The starting design was an antibody Fv set against a phage baseplate assembly protein from Enterobacteriaceae, with VH lying on the target's strands and VL reaching over a helix and neighboring loop.

Target sequence: MIGMDRRTGRAVSDTEQLISRLGQVMTTPKGARNRLRDFGSDVLKYYSANITPTTALLMKSAASDALTEPVNGLLDFECSKINIHPREAGCVMEFVGVFNGKTETVSVPLNV

Starting design: VH: QITLKESGPTLVKPTQTLTLTCTFSGFSDDPASLQASWIRQPPGKALEWLASILEGDLKDYNPSLKSRLTVTKDTSKNQVVLTMTNMDPVDTATYYCARMYSTTLDYWGQGTLVTVSS VL: DIQMTQSPSSLSTSVGDRVTITCRASQDIDDELAWYQQKPGKAPKLLIYDADKLHSGVASRFSGSGSGTDFTFTISSLQPEDVATYFCQQDLLYPWTFGQGTKLEIK

Folding the sequences together gives this model.
């Protein structure tokens, strides 16, 4: 299904909309929104320039918790795997799961 | 079912640049979504990951070899190319390419033995 | 870097026996571990991913277990075609690293 991005006038797919929702949740700290205090994730709480195995696991756990929080609006994506790909600046989070009956792999950049 | 085949020179002299090509066939999805890794195995030794190329042309390199490695993807030819500069006899190994799904290396090419000697 | 240590380095046993190979990671990798089979002169073949998930088309006699730092690979009843070297690999964080391998032979 194709939606419209009103600010740019571009049509977007259901998958592009999923990527946008994931990006918003994973980059929004919990408590950043007045009326939706549980909205967001603790992913950036554990993010650092030097991603270690410990911080990678904490980021994956934070992302997993955020995916199951109903206020985040991501329950239509049945995520089975979260991968962290470090970059010199930031990282890329890769999500593998089922969306609209199809297996999807979607990537969310975390550039801070 | 996807298949992969490595090709390139089997003998390289020290200081030369190695270029290996991995050719993919048997997939029906968008070639741009193909993700792959290069792995090598020195004779009698453990496998060593070299590089990965992800969707969106994102690339990762083994930090110990990063200055010597370049990986690229040519979707029009269903190919992933590895370049490794300044070859040394210690780089003698069988070089594999593998399809990467998520972080899993689920299908491997047969490998190509590259010998580095004067 | 995450070091992967396998035990034993070689193993000789009989057809029908249960085979157990262990892998230890130097750091917690949760379940981010794969097991491969490599026959002489051949490429590695994926058997197990995410510590305990069987790859498509792999015989059910193969299994994996563990999480954190200690992992086990099992062949429930050894078959002649299982003669190979077996490797574990972590895929949590680059650089991905492999165990040194366990050579499995039949008596």
């Amino acid at each position: 299904m194709i939606g419209m991005d009103r600010r740019t006038g571009r049509a977007v797919s259901d998958t592009e909309q999923l990527i946008s929702r994931l990006g918003q949740v994973m980059t929004t700290p919990k408590g950043a929104r007045n009326r939706l205090r549980d909205f967001g994730s603790d992913v950036l709480k554990y993010y650092s320039a030097n991603i270690t195995p410990t911080t990678a696991l904490l980021m994956k756990s934070a992302a997993s918790d955020a995916l199951t929080e109903p206020v985040n609006g991501l329950l239509d994506f049945e995520c089975s795997k979260i991968n962290i790909h470090p970059r010199e600046a930031g990282c890329v989070m890769e999500f593998v799961g089922v969306f609209n009956g199809k297996t999807e792999t979607v990537s969310v950049p975390l550039n801070v | 079912q996807i298949t992969l085949k490595e090709s390139g020179p089997t003998l390289v002299k020290p200081t030369q640049t190695l270029t290996l090509t991995c050719t993919f066939s048997g997939f029906s999805d968008d070639p741009a979504s193909l993700q792959a890794s290069w792995i090598r195995q020195p004779p009698g030794k453990a496998l060593e990951w070299l590089a990965s190329i992800l969707e969106g042309d994102l690339k990762d390199y083994n930090p110990s070899l990063k200055s010597r490695l370049t990986v690229t993807k040519d979707t029009s030819k269903n190919q992933v190319v590895l370049t490794m500069t300044n070859m040394d006899p210690v780089d003698t190994a069988t070089y594999y390419c593998a399809r990467m799904y998520s972080t899993t290396l689920d299908y491997w090419g047969q490998g190509t033995l590259v010998t580095v000697s004067s | 870097d995450i070091q992967m240590t396998q035990s034993p380095s070689s193993l000789s046993t009989s057809v029908g026996d249960r085979v157990t190979i262990t892998c230890r990671a130097s750091q917690d990798i949760d379940d981010e571990l794969a097991w491969y089979q490599q026959k002489p002169g051949k490429a590695p073949k994926l058997l197990i991913y995410d510590a305990d998930k069987l790859h498509s088309g792999v015989a059910s006699r193969f299994s994996g277990s563990g999480s954190g730092t200690d992992f086990t690979f099992t062949i429930s009843s050894l078959q002649p075609e299982d003669v190979a070297t077996y490797f574990c690999q972590q895929d949590l964080l680059y650089p991905w690293t492999f165990g040194q391998g366990t050579k499995l032979e039949i008596k």

Numbering is sequential along each chain, and residues without a VH or VL label belong to the target. VL Leu92 and VL Leu93 covered a largely hydrophobic patch around Pro53, while VL Glu32 and VL Asp50 paired with target lysines. VH CDR2 met His85, Arg87 and Val92, and VH CDR3 rested on Asn83. All structures and outcomes here were computed, with nothing measured in a lab.

## Candidate 1

The first candidate combined VH Tyr101→Glu/VH Thr103→Ser/VL Asp52→Ser. The tyrosine had grazed the target's Val96, Thr103 and Thr105, the threonine had leaned on Asn83, and the aspartate had no lasting contact.

It came out behind in the prediction. VH Ser103 took over VH Ser102's hydrogen bond to Asn83, and VH Glu101 found no steady partner. Losing the aromatic ring may have hurt.

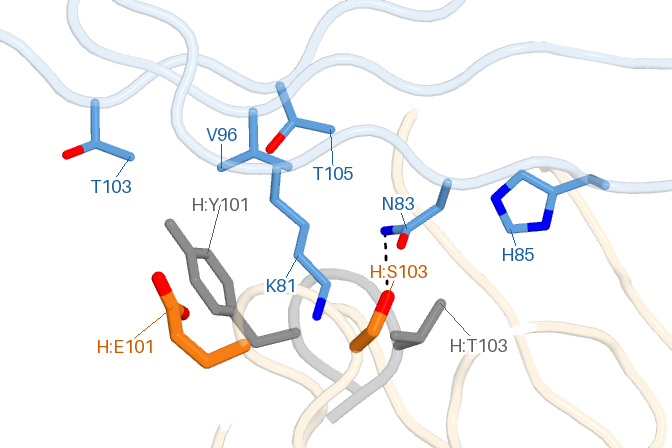
VH Thr103→Ser/VH Tyr101→Glu near Asn83 and Val96, with old side chains gray, new ones orange and target residues blue. The close-ups each come from a single predicted structure, whose polar contacts are dashed; the text follows the consensus of the predictions, so the two can differ.

## Candidate 2

In VH Gln35→Lys/VH Asp60→Asn/VH Thr103→Leu, the original residues had respectively brushed Glu94, formed a salt bridge with Arg87 and touched Asn83.

The set was predicted to weaken binding. VH Lys35 gained a salt bridge to Glu94, but VH Glu55 now sat near that same negative charge, and VH Asn60 offered only hydrogen bonds to His85 and Arg87. The electrostatic trade was perhaps unfavorable.

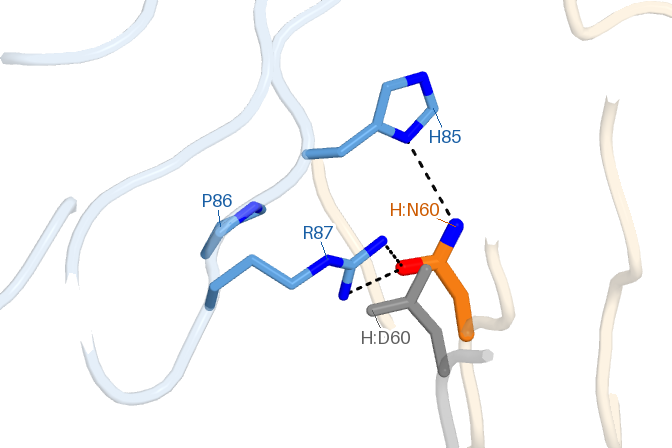
VH Asp60→Asn beside His85, Pro86 and Arg87.

## Candidate 3

VH Tyr101→Trp/VH Thr103→Tyr/VL Glu32→Leu enlarged the residues by Val96 and Asn83 and replaced the glutamate that bridged Lys60 and Lys81.

Predicted binding weakened sharply, and no reliable pose emerged. Leucine cannot form salt bridges and larger rings may have crowded the strands, but neither effect was isolated.

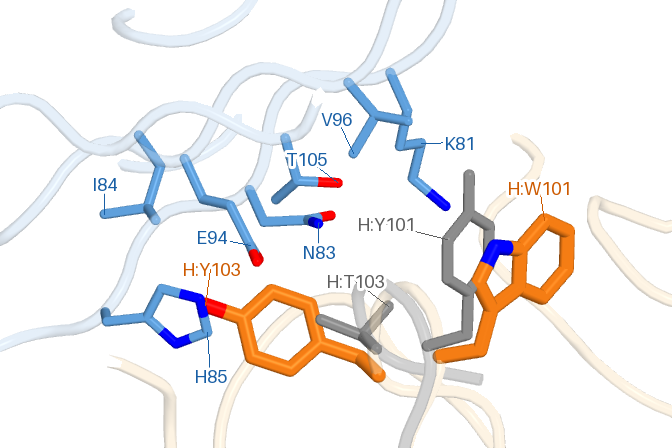
VH Thr103→Tyr/VH Tyr101→Trp overlaid on the template's pose near Asn83 and Val96.

## Candidate 4

Of the residues changed in VH Thr103→Ser/VL Asp31→Ile/VL Asp52→Ser, only the threonine had consistently touched the target, at Asn83.

The prediction was about level, so the template stayed. VH Ser103 again replaced VH Ser102 as Asn83's hydrogen-bond partner, and VL Asp91 gained a salt bridge to Lys81. Since candidate 1 shared both serines, suspicion for that loss fell on VH Glu101.

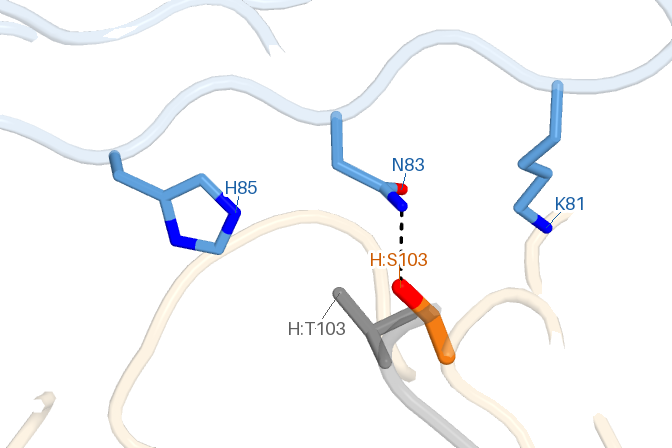
VH Thr103→Ser among Lys81, Asn83 and His85.

## Candidate 5

VL Asp30→Gly removed a side chain that had only skimmed Leu57.

This substitution was predicted to strengthen binding and entered the template. The glycine still skimmed Leu57, while VL Leu93 gained contact with Ala56. The binder may have settled closer to the helix in this particular background, though the contacts explained little.

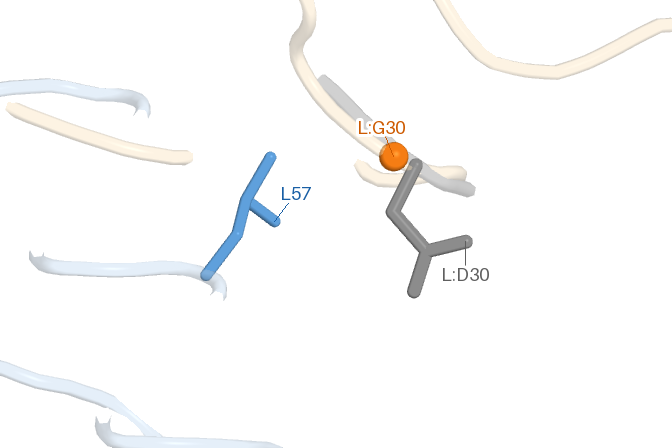
VL Asp30→Gly next to Leu57.

## Candidate 6

VH Gln35→Glu/VH Asp60→Glu/VH Thr103→Ser altered the light touch on Glu94, the salt bridge to Arg87 and the packing against Asn83.

The candidate fell far behind in the prediction. VH Ser103 hydrogen-bonded to Asn83, but VH Glu35 put a negative charge beside Glu94, and the longer VH Glu60 lost the salt bridge. Repulsion between the acids was a likely contributor.

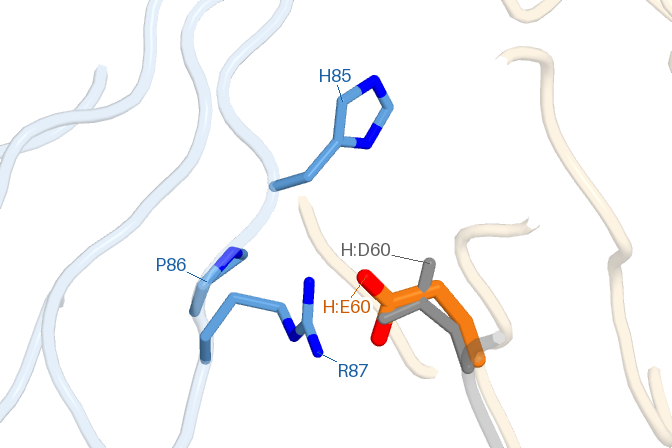
VH Asp60→Glu near His85, Pro86 and Arg87.

## Candidate 7

Next came VH Leu54→Met/VH Glu55→Gln/VH Thr103→Asn. The leucine had rested on His85 and the threonine on Asn83, while the glutamate had no regular partner.

Together they were predicted to stabilize the complex, and all were carried forward. VH Met54 stayed on His85, VH Gln55 lay against Thr105 and hydrogen-bonded to its backbone, and VH Asn103 both packed and hydrogen-bonded with Asn83. Neutral amides plausibly suited this polar surface near acidic Glu94, although no single substitution could be credited.

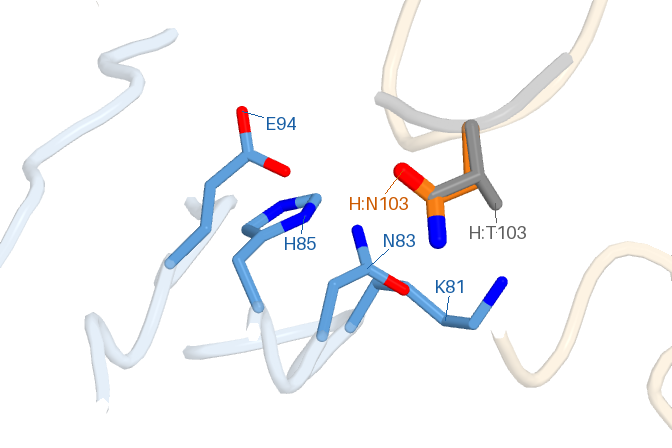
VH Thr103→Asn with Asn83, His85 and Glu94.

## Candidate 8

VH Asp60→Gln exchanged Arg87's salt-bridge partner for a longer, uncharged side chain.

Predicted binding hardly moved, and the template was retained. VH Gln60 hydrogen-bonded to the Pro86 backbone, VH Leu58 spread onto His85 and Arg87, and VL Tyr94 hydrogen-bonded to His85. These gains apparently offset the lost charge pair.

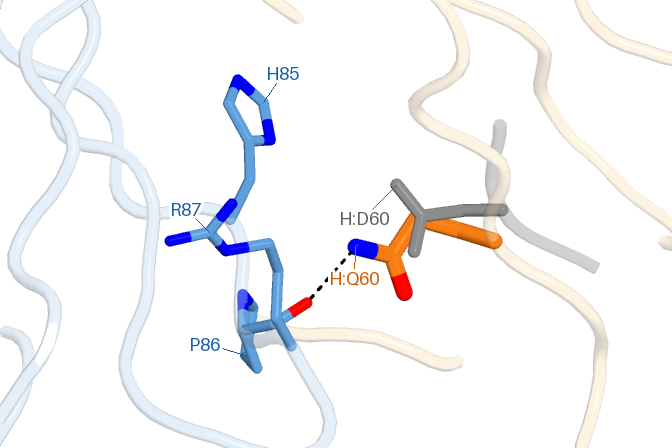
VH Asp60→Gln alongside His85, Pro86 and Arg87.

## Candidate 9

VH Leu58→Gln/VH Ser102→Glu/VH Asn103→Gln replaced the leucine on Val92 and both hydrogen-bond partners of Asn83.

The combination was predicted to destabilize the complex severely, and the binder could not be placed with confidence. Lost hydrophobic packing or overlong CDR3 side chains were possible causes.

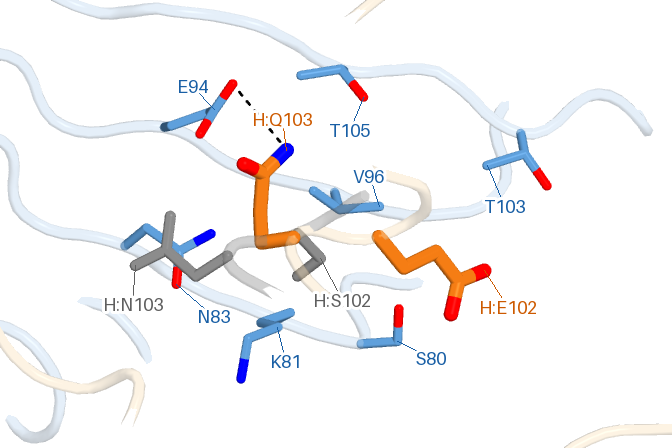
VH Asn103→Gln/VH Ser102→Glu with Lys81, Asn83 and Glu94.

## Candidate 10

Before VH Tyr101→Ile/VH Ser102→Phe/VL Glu32→Trp, the tyrosine had packed against Val96, the serine had hydrogen-bonded to Asn83, and the glutamate had paired with Lys60 and Lys81.

The prediction put this candidate far behind, with no trustworthy pose to inspect. Bulky aromatics may have been poor replacements for polar partners of the target.

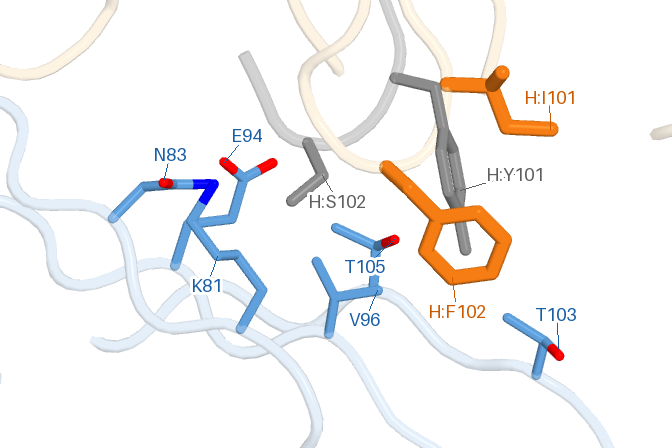
VH Ser102→Phe/VH Tyr101→Ile superimposed on the template's pose near Asn83 and Val96.

## Candidate 11

VH Ser102→Asn/VL Leu92→Asn/VL Leu93→Val changed the serine bonded to Asn83 and both leucines around Pro53.

A large weakening of binding was predicted. VH Asn102 lost the bond to Asn83, and the shorter VL Val93 no longer reached Ile51 or Thr52. VL Asn92 hydrogen-bonded to Lys60 and the Pro53 backbone, which seemingly could not repay the lost bond and hydrophobic coverage.

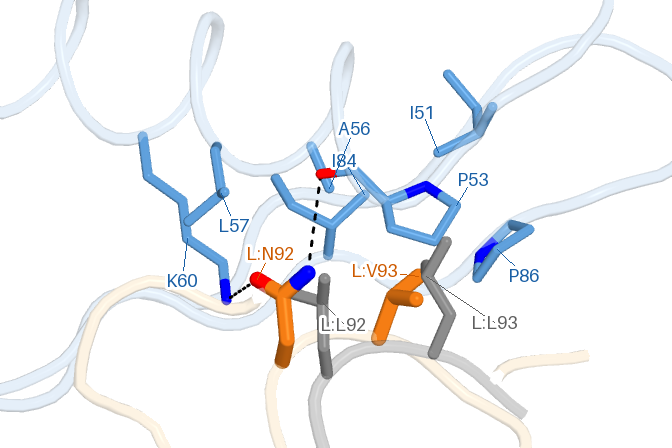
VL Leu93→Val/VL Leu92→Asn near Ile51, Pro53, Leu57 and Lys60.

## Candidate 12

In VH Met54→Leu/VH Asp60→Gln/VL Trp96→Phe, the methionine had sat on His85, the aspartate had paired with Arg87, and the tryptophan had made no persistent target contact.

This candidate came out ahead in the prediction and became the template. VH Gln60 bonded to the Pro86 backbone, and VH Leu54, VH Leu58 and VL Tyr94 gathered around His85, though VL Leu93 left Ala56. Because the glutamine alone had been neutral, the other substitutions probably contributed, perhaps by adjusting the fit around His85.

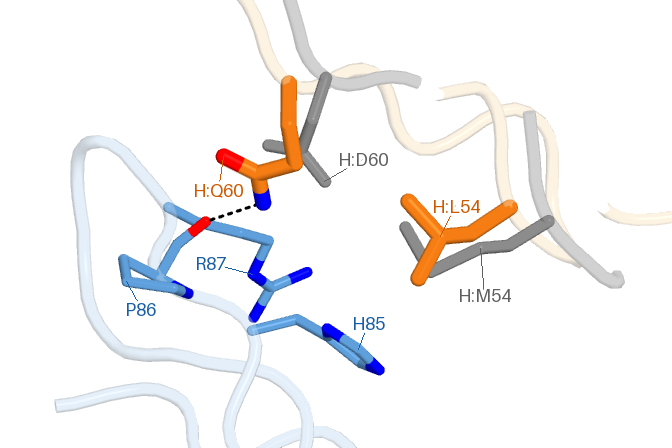
VH Asp60→Gln/VH Met54→Leu around His85, Pro86 and Arg87.

## Candidate 13

VH Asn103→His/VL Ile29→Val/VL Leu93→His replaced an asparagine on Asn83, an isoleucine grazing Leu57, and the leucine spanning Ile51, Thr52, Pro53 and Pro86.

The complex was predicted to be much less stable. The binder adopted a different pose, with VH His103 on Gln24 and VL His93 by Glu16, Gln17 and Ser20. The polar rings may have fitted the original site poorly.

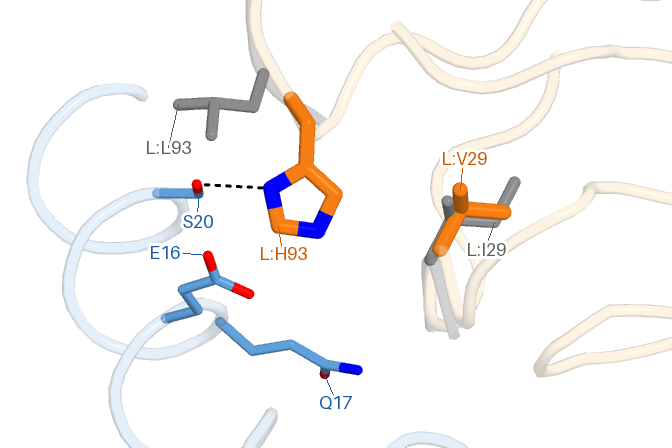
VL Leu93→His/VL Ile29→Val near Glu16, Gln17 and Ser20, with the template laid onto the new pose.

## Candidate 14

VL Gly30→Asp restored the starting residue where glycine had lightly touched Leu57.

The prediction was essentially unchanged, and glycine stayed. Aspartate made the same faint contact, suggesting that glycine's earlier advantage depended on the surrounding sequence.

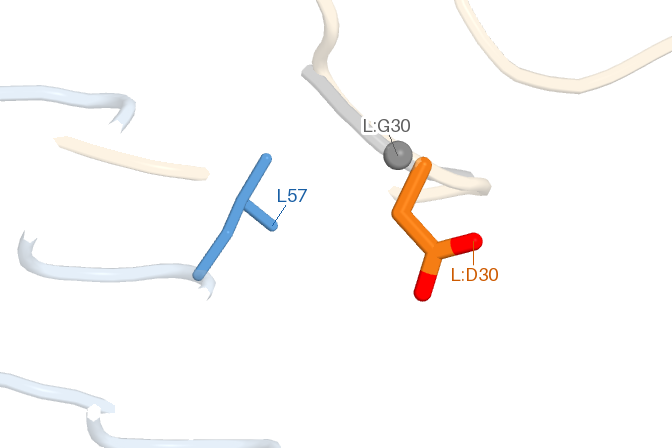
VL Gly30→Asp beside Leu57.

## Candidate 15

VH Leu58→Ile moved the branch point of a side chain lying against His85, Arg87 and Val92.

Predicted binding held about steady, and the template kept leucine. Isoleucine retained only the Val92 packing, hinting that this was the contact that mattered.

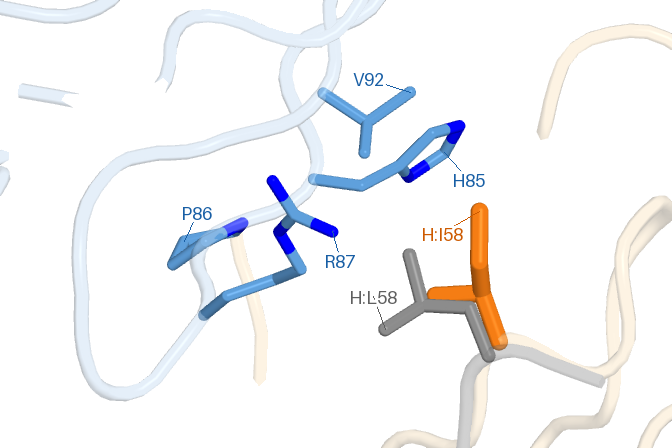
VH Leu58→Ile with His85, Arg87 and Val92.

## What the target favored

Candidate 12 was the best overall, far ahead of the start in the prediction. It differed from the start by VH Glu55→Gln/VH Asp60→Gln/VH Thr103→Asn/VL Asp30→Gly/VL Trp96→Phe, and its interface was modelled with confidence.

Final design: VH: QITLKESGPTLVKPTQTLTLTCTFSGFSDDPASLQASWIRQPPGKALEWLASILQGDLKQYNPSLKSRLTVTKDTSKNQVVLTMTNMDPVDTATYYCARMYSNTLDYWGQGTLVTVSS VL: DIQMTQSPSSLSTSVGDRVTITCRASQDIGDELAWYQQKPGKAPKLLIYDADKLHSGVASRFSGSGSGTDFTFTISSLQPEDVATYFCQQDLLYPFTFGQGTKLEIK

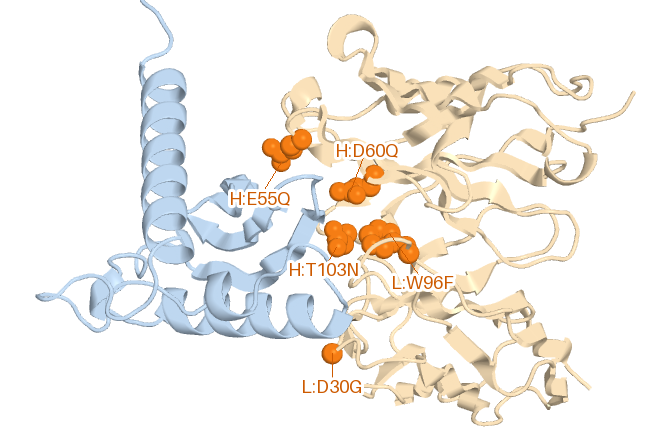
The final complex, with the target pale blue, the binder pale orange and side chains that differ from the start as orange spheres.

On the VL side, the predictions favored leucines at 92 and 93 over the Pro53 patch, with VL Glu32 facing Lys60 and Lys81 and the unvaried VL Asp50 also meeting Lys81. Along the strands, they favored aliphatic residues at VH 54 and 58 against His85 and Val92, joined at His85 by VL Tyr94. Asn83 suited compact polar partners, serine at VH 102 and asparagine at VH 103. VH 60 could use either aspartate for Arg87 or glutamine for the Pro86 backbone, and neutral glutamines at VH 35 and 55 avoided repelling Glu94.

The warnings came from combined substitutions, so each is tentative. The predictions disfavored acids near Glu94, bulky residues at VH 102 and 103, replacing VH Tyr101, removing the charge at VL 32, and shorter or more polar replacements for the two VL leucines.